Replacements in a nanobody against a GCN5-related N-acetyltransferase

The target was a bacterial GCN5-related N-acetyltransferase.

Target sequence: MLPTIRKATTGDISQIVDFQMNMALETERLELNRDILTAGVTNVLTGDRGASYYMAEIEGTLAGMLMITLEWSDWRNGWVWWIQSVYTRPEFRGKGLYKMLYSHIVNLAEKSEEVSGIRLYVDKTNTSAQKVYKTLGMNGDHYLVYEWMKG

Starting nanobody, numbered sequentially along the chain: QVQLVESGGGLVQAGGSLRLSCAASGRTRYIYIIGWFRQAPGKEREIVGAIWVRVGITYYADSVRGRVTISRDYAQNTVYLQMNSLKPEDTAVYYCAALLDFEGTTIDNLSAYDYWGQGTQVTVSS

Computed backbone of the complex, before any changes:
């Protein structure tokens, strides 16, 4: 079972949309609007939205993904990369794919002098994910996240 | 620049065990994967296994699955290959290699590995 990791291209739009739809249903019990989502994914892949997707494949079959978005930190004179939209297809779970994707992102960040760090959100009730991030050296003790969403 | 030095090779009887070490120095923070490869006389170099050094995920070739374990001492920049139940067909020069950029490649692609050790001989006698 040979994994590969690569940056997404426009040829991945439909699969990314499917992954996002499945993720939202599984984690939020939310059915996303496919037309809005397709436009959003297309804008990431064809425009300058400060975002990227990375795809994991197992022997040529797309198995999972994550999304990176950018935050400028004036305190650090550098970018902070946010890991978002993490999804692994059910049949490929339990094989370390997320850790491989995470490791890839950290390696890219380490090589970039303009990147100061990595952040992510995790659901307060998802204690298994919190344990994983702690063992990977991430600190979850600094902040609470509050949101106000238009609309 | 990264330097890799293998050690721990030698002569061992069939059924025995051996632990190889791969000590990394230089720009080790950029290493994404350490792979173990072997090359038997008259054969092409082939992957034995690999480790994603930051996260400890391992891969093993089918020919050695169940008989080898790769582990790491991340603080000491050292990766180990523990080989058990050794067979004469395991006789080969064993190499460790460092992969710094995994995008668009596979773990067994020799040309993707940026740095190689000099190799250590393992000889398994019957």
């Amino acid at each position: 079972m040979l994994p590969t990791i690569r940056k997404a291209t426009t040829g991945d739009i439909s699969q990314i949309v499917d992954f996002q739809m499945n993720m939202a249903l599984e984690t939020e019990r939310l059915e996303l609007n496919r037309d809005i989502l397709t436009a959003g994914v297309t804008n990431v892949l064809t425009g300058d939205r400060g975002a990227s997707y990375y795809m994991a494949e197992i022997e040529g079959t797309l198995a999972g993904m994550l999304m990176i978005t950018l935050e400028w930190s004036d305190w650090r004179n550098g970018w902070v990369w946010w890991i978002q939209s993490v999804y692994t297809r059910p049949e490929f779970r339990g094989k370390g794919l997320y850790k491989m994707l995470y490791s890839h992102i950290v390696n890219l960040a380490e090589k970039s002098e303009e990147v100061s760090g990595i952040r992510l959100y995790v659901d307060k009730t998802n204690t298994s994910a919190q344990k994983v991030y702690k063992t990977l050296g991430m600190n979850g003790d600094h902040y609470l996240v509050y949101e106000w969403m238009k609309g | 620049q990264v330097q890799l030095v293998e050690s721990g090779g030698g002569l061992v009887q069939a059924g025995g065990s051996l632990r190889l070490s791969c000590a990394a120095s230089g720009r080790t923070r950029y290493i994404y994967i350490i792979g173990w490869f072997r090359q038997a006389p008259g054969k092409e170099r082939e992957i034995v296994g690999a480790i994603w050094v930051r996260v400890g995920i391992t891969y093993y070739a089918d020919s050695v699955r169940g008989r080898v374990t790769i582990s790491r001492d991340y603080a000491q920049n050292t990766v180990y290959l523990q080989m058990n139940s050794l067979k004469p067909e395991d006789t080969a020069v064993y190499y460790c290699a460092a992969l710094l950029d995994f995008e668009g490649t596979t773990i067994d692609n020799l040309s993707a590995y940026d740095y190689w050790g000099q190799g250590t001989q393992v000889t398994v006698s019957s």

All structures and binding outcomes here were computed, and none was checked by experiment.

The first candidate replaced I with A at position 57, in CDR2. Against the starting design, which served as the reference, the computed effect on binding was negative. I57 had rested against target G96, K99 and M100, and with alanine the nanobody could not be placed reliably. A methyl group was probably too small to cover that patch.

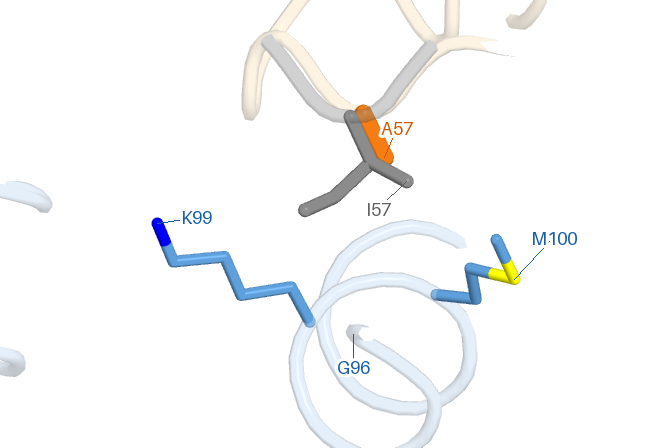
I to A at position 57 beside target G96, K99 and M100, with the old side chain gray, the new one orange and target residues blue. Each close-up shows one of several predicted models, with close polar atoms joined by dashes; only those that persist from model to model count as bonds in the text.

The next candidate changed D to V at position 101, in CDR3. The modeled complex suggested binding much like that of the reference, which stayed in place. Both side chains only grazed target K111, so the charge seemed to matter little. Binder F102 and E103 gained contacts with target H104, while binder L100 lost its backbone hydrogen bond to target K111.

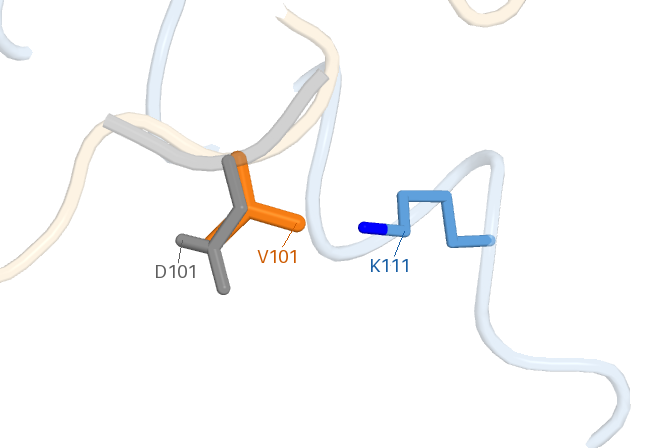
D to V at position 101, with target K111.

With V to L at position 55, in CDR2, predicted binding came out about equal to the reference. Valine had touched target K99 and S103, whereas the longer leucine met Y102, S103 and L136. Binder Y30 and Y32 also switched hydrogen-bond partners. The replacement appeared to trade contacts evenly and was not kept.

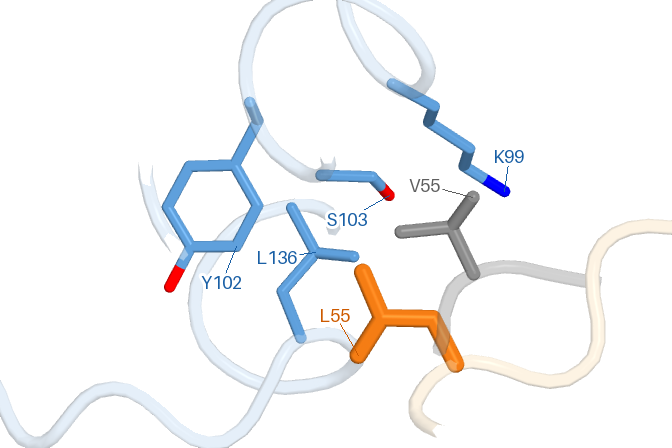
V to L at position 55, with target K99, Y102, S103 and L136.

Computed against the reference, Y to V at position 59, in CDR2, was flat for binding. The ring had lain against target L2, and valine met neighboring M1 instead. The target's N-terminus seemed to accept either nonpolar surface, and the binder kept Y59.

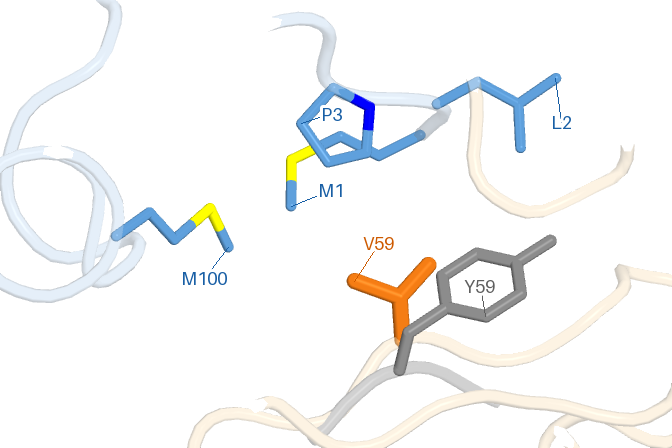
Y to V at position 59, with target M1, L2, P3 and M100.

A CDR2 candidate combined R to F at position 54 with G to D at position 56. Modeling suggested that the pair tightened binding relative to the reference. Arginine had contacted only target V106, while phenylalanine spread over S103, V106, N107 and E110, along one face of a helix. D56 made no steady contact in this candidate, just as glycine had made none. Binder Y32 gained hydrogen bonds to target H104 in place of its bond to M100, and binder W52 and F102 left target P3. A flat ring covering successive helical turns was a plausible cause, but neither replacement was tested alone. Both entered the new reference.

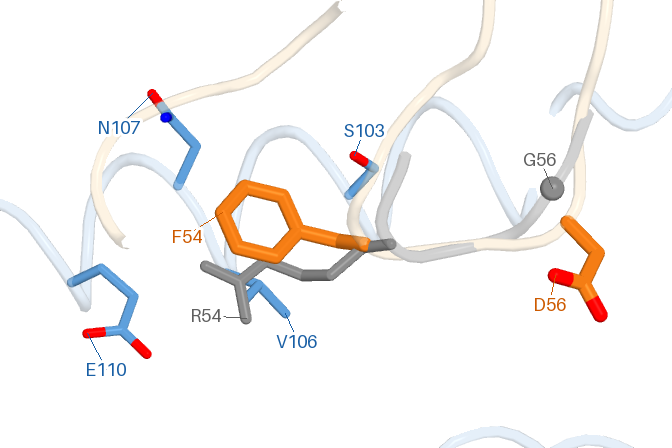
R to F at position 54 and G to D at position 56, with target S103, V106, N107 and E110.

With L to A at position 100, in CDR3, predicted binding came out far weaker than for the reference, so leucine stayed. Either residue made backbone hydrogen bonds to target N107 and K111, leaving the drop unexplained by direct contacts. Elsewhere, binder R29 gained a salt bridge with target E110, and binder Y32 lost its bond to the target H104 side chain. Leucine may have supported the arrangement of the binding loops.

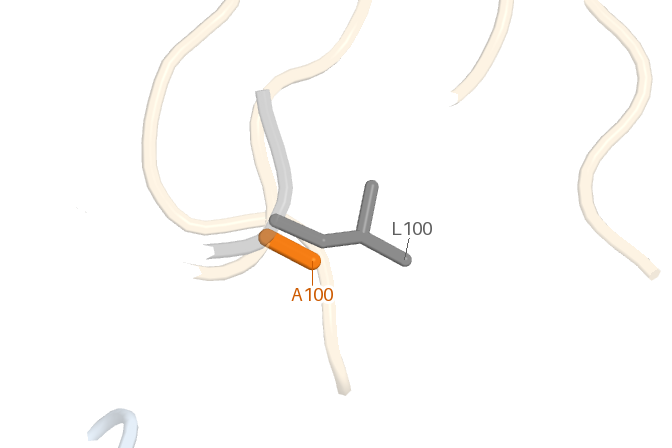
L to A at binder position 100, with no target residue near enough to be drawn.

Another candidate paired Y to L at position 32, in CDR1, with I to S at position 57. The computed result against the reference was negative for binding, and neither was retained. Leucine still met target S103 and N107 but, lacking tyrosine's reach and hydroxyl, lost the contact and hydrogen bonds with H104. Binder E103 also lost hold of that histidine. Small, polar serine only brushed target K99, where isoleucine had covered K99 and M100. Either replacement, or both, could have been responsible.

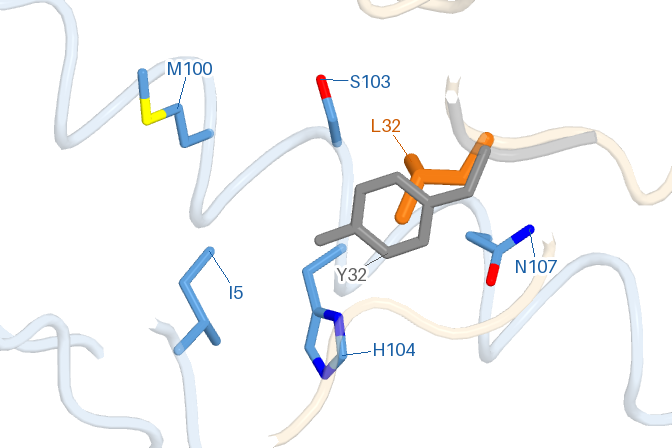
Y to L at position 32, with target I5, M100, S103, H104 and N107.

In CDR3, L to R at position 100 was then tried with T to P at position 106. The model suggested much looser binding than for the reference, and both were dropped. Binder L100 had bonded through its backbone to target N107 and K111, and binder T106 had touched target L2 and T4, but the candidate had no dependable bound arrangement. A positive charge near target K111 or proline's constraint on the loop might have been the cause; the two were not separated.

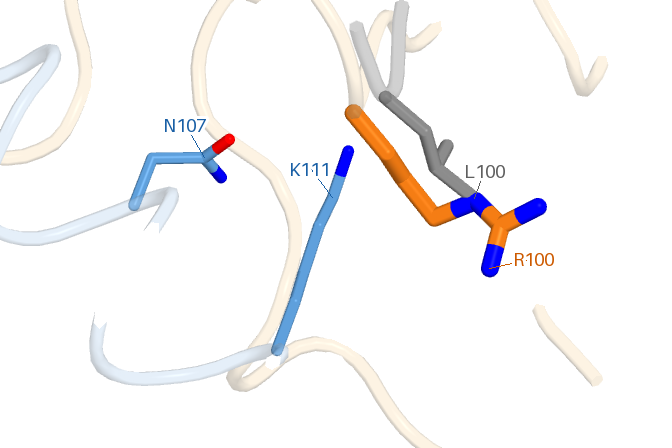
L to R at position 100, with target N107 and K111.

With Y to F at position 30, in CDR1, predicted binding came out stronger than for the reference. Phenylalanine preserved the backbone hydrogen bond to target N107 and the contact with E110, and also lay against K111. Binder D108 meanwhile drew back from target L2. Without its hydroxyl, the ring may have fitted better along the nonpolar stems of the two charged side chains. This candidate became the reference.

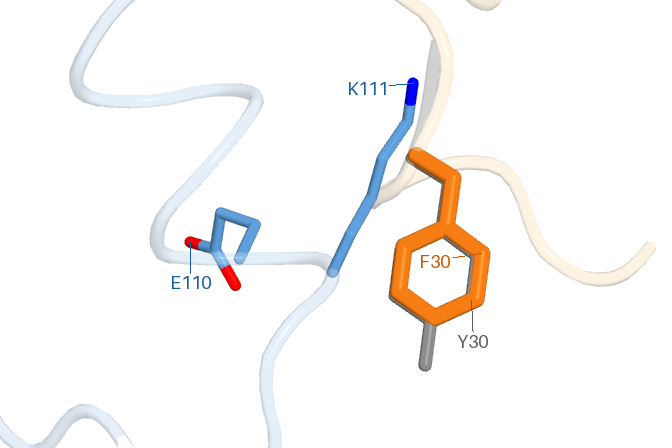
Y to F at position 30, with target E110 and K111.

Computed against that reference, F to L at position 102, in CDR3, was strongly negative for binding and was not adopted. The ring had sat against I5 on a target strand. Leucine gave up that contact and made a backbone hydrogen bond to target H104. In CDR1, F30 left target E110 and Y32 lost its bond to the target H104 side chain. The broad ring probably provided a hydrophobic anchor that helped seat the other loops.

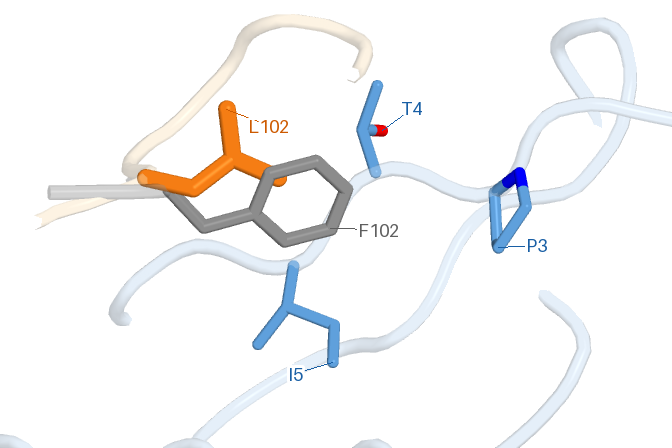
F to L at position 102, with target P3, T4 and I5.

The following candidate changed T to V at binder position 106. The modeled complex suggested tighter binding than for the reference. Threonine had contacted only target L2 in that reference, while valine reached both L2 and T4, with no other contacts changing. Exchanging a hydroxyl for a methyl preserved the branched shape and likely suited the leucine and the threonine methyl opposite it. The replacement was carried into the reference.

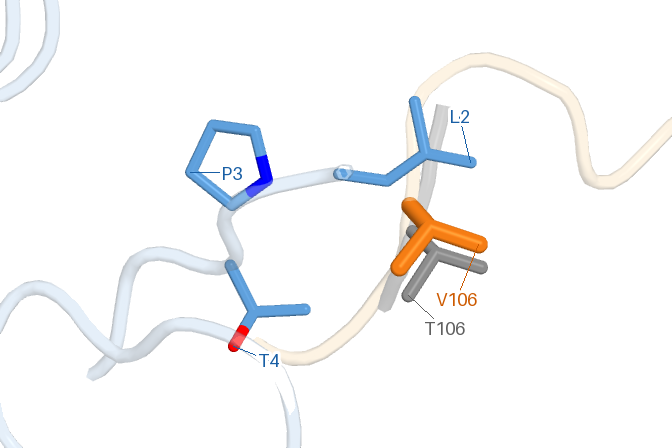
T to V at binder position 106, with target L2, P3 and T4.

With D to P at position 108, in CDR3, predicted binding came out far weaker than for the reference, and aspartate stayed. It had only skimmed target L2, yet the proline candidate could not be positioned with confidence. So slight a contact did not explain the loss. Proline restricts the backbone and lacks an amide hydrogen, and it may have distorted the loop.

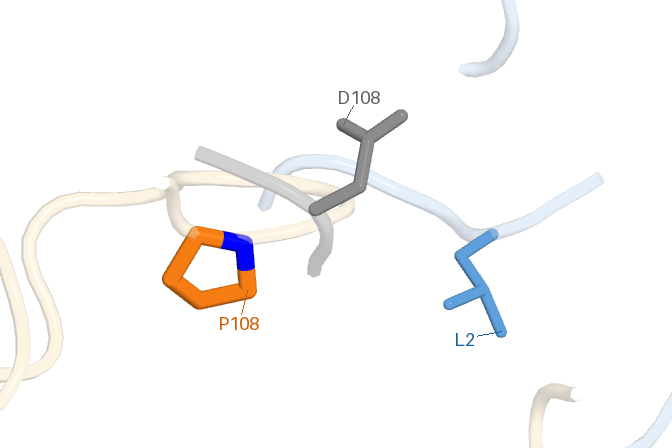
D to P at position 108, with target L2.

The computed effect of T to R at position 105, in CDR3, was strongly negative for binding against the reference, which was retained. Both residues made only glancing contact with target P3 and T4, and binder W52 and F102 even gained contacts there. The contacts therefore offered no explanation. A short, branched residue may have favored the loop's shape more than a long, charged one.

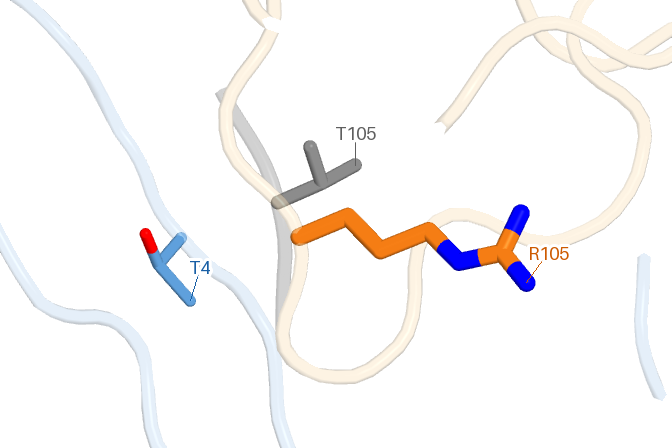
T to R at position 105, with target T4.

For L to F at position 100, the modeled complex suggested much looser binding than for the reference, and leucine again stayed. The backbone hydrogen bond to target K111 survived, but the one to N107 did not. Binder Y32 lost its bond to the target H104 side chain, as it had with alanine at position 100, and binder F54 left target E110. With both smaller and larger residues faring badly, the position seemed to depend on leucine's particular shape.

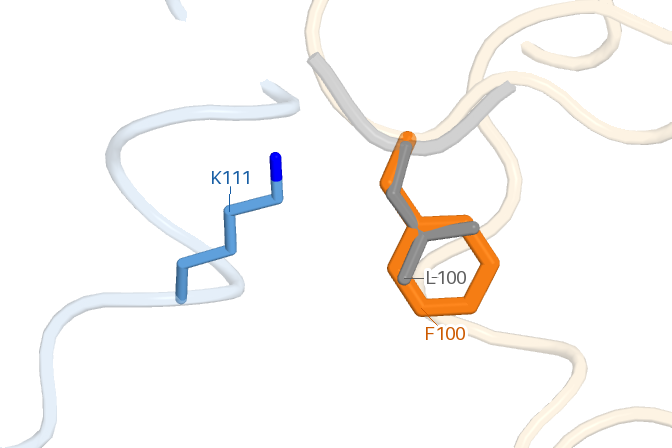
L to F at position 100, with target K111.

With F to L at position 102, now tried on the reference carrying binder V106, predicted binding again came out far weaker. Phenylalanine had still rested on target I5, whereas leucine yielded no trustworthy complex. This supported an anchoring role for the ring, which was kept.

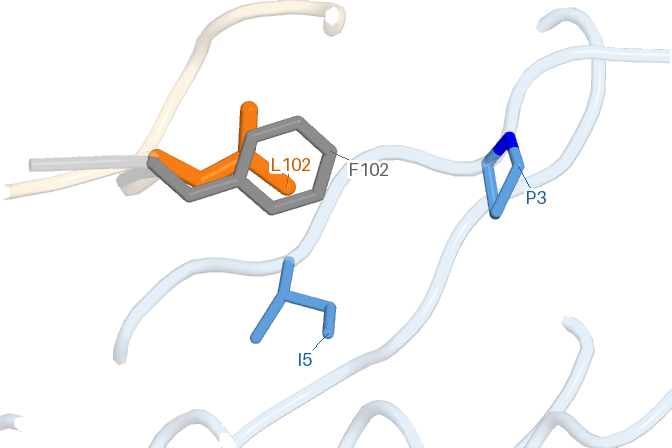
F to L at position 102, with target P3 and I5.

The best design overall carried Y to F at position 30, R to F at position 54, G to D at position 56 and T to V at position 106. It was predicted to bind far better than the starting nanobody, with a confidently modeled interface.

Final sequence: QVQLVESGGGLVQAGGSLRLSCAASGRTRFIYIIGWFRQAPGKEREIVGAIWVFVDITYYADSVRGRVTISRDYAQNTVYLQMNSLKPEDTAVYYCAALLDFEGTVIDNLSAYDYWGQGTQVTVSS

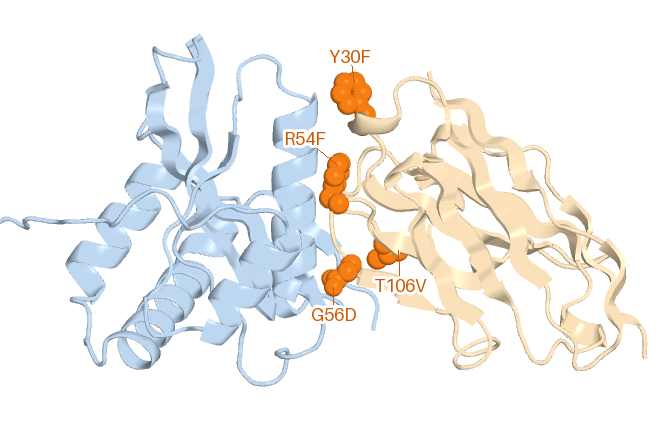
The whole final complex, with the target pale blue, the binder pale orange and side chains that differ from the start as orange spheres.

Taken together, the predictions favored a binder that covered both the target helix from K99 to K111 and the target's N-terminal segment. Along the helix they favored aromatic residues: binder F30 against target E110 and K111, binder F54 across target S103, V106, N107 and E110, and binder Y32 hydrogen-bonded to target H104. Positions 32 and 54 were changed only in paired replacements, so their individual weight was less certain. Target K99 and M100 called for a substantial aliphatic side chain at binder position 57. In the final model, binder R29 and D56 added salt bridges to target E110 and K99, respectively.

Along the N-terminal segment, the predictions favored phenylalanine at binder position 102 against target I5, and a small, branched, nonpolar residue at binder position 106 against target L2 and T4. Binder E103 and G104 hydrogen-bonded to the strand's backbone. Binder positions 55, 59 and 101 tolerated the replacements tried, without gain. The changes to avoid, by these predictions, were shrinking binder I57, replacing L100, removing the ring of F102, and putting arginine at position 105 or proline at position 108, where even residues with little target contact seemed to help shape CDR3.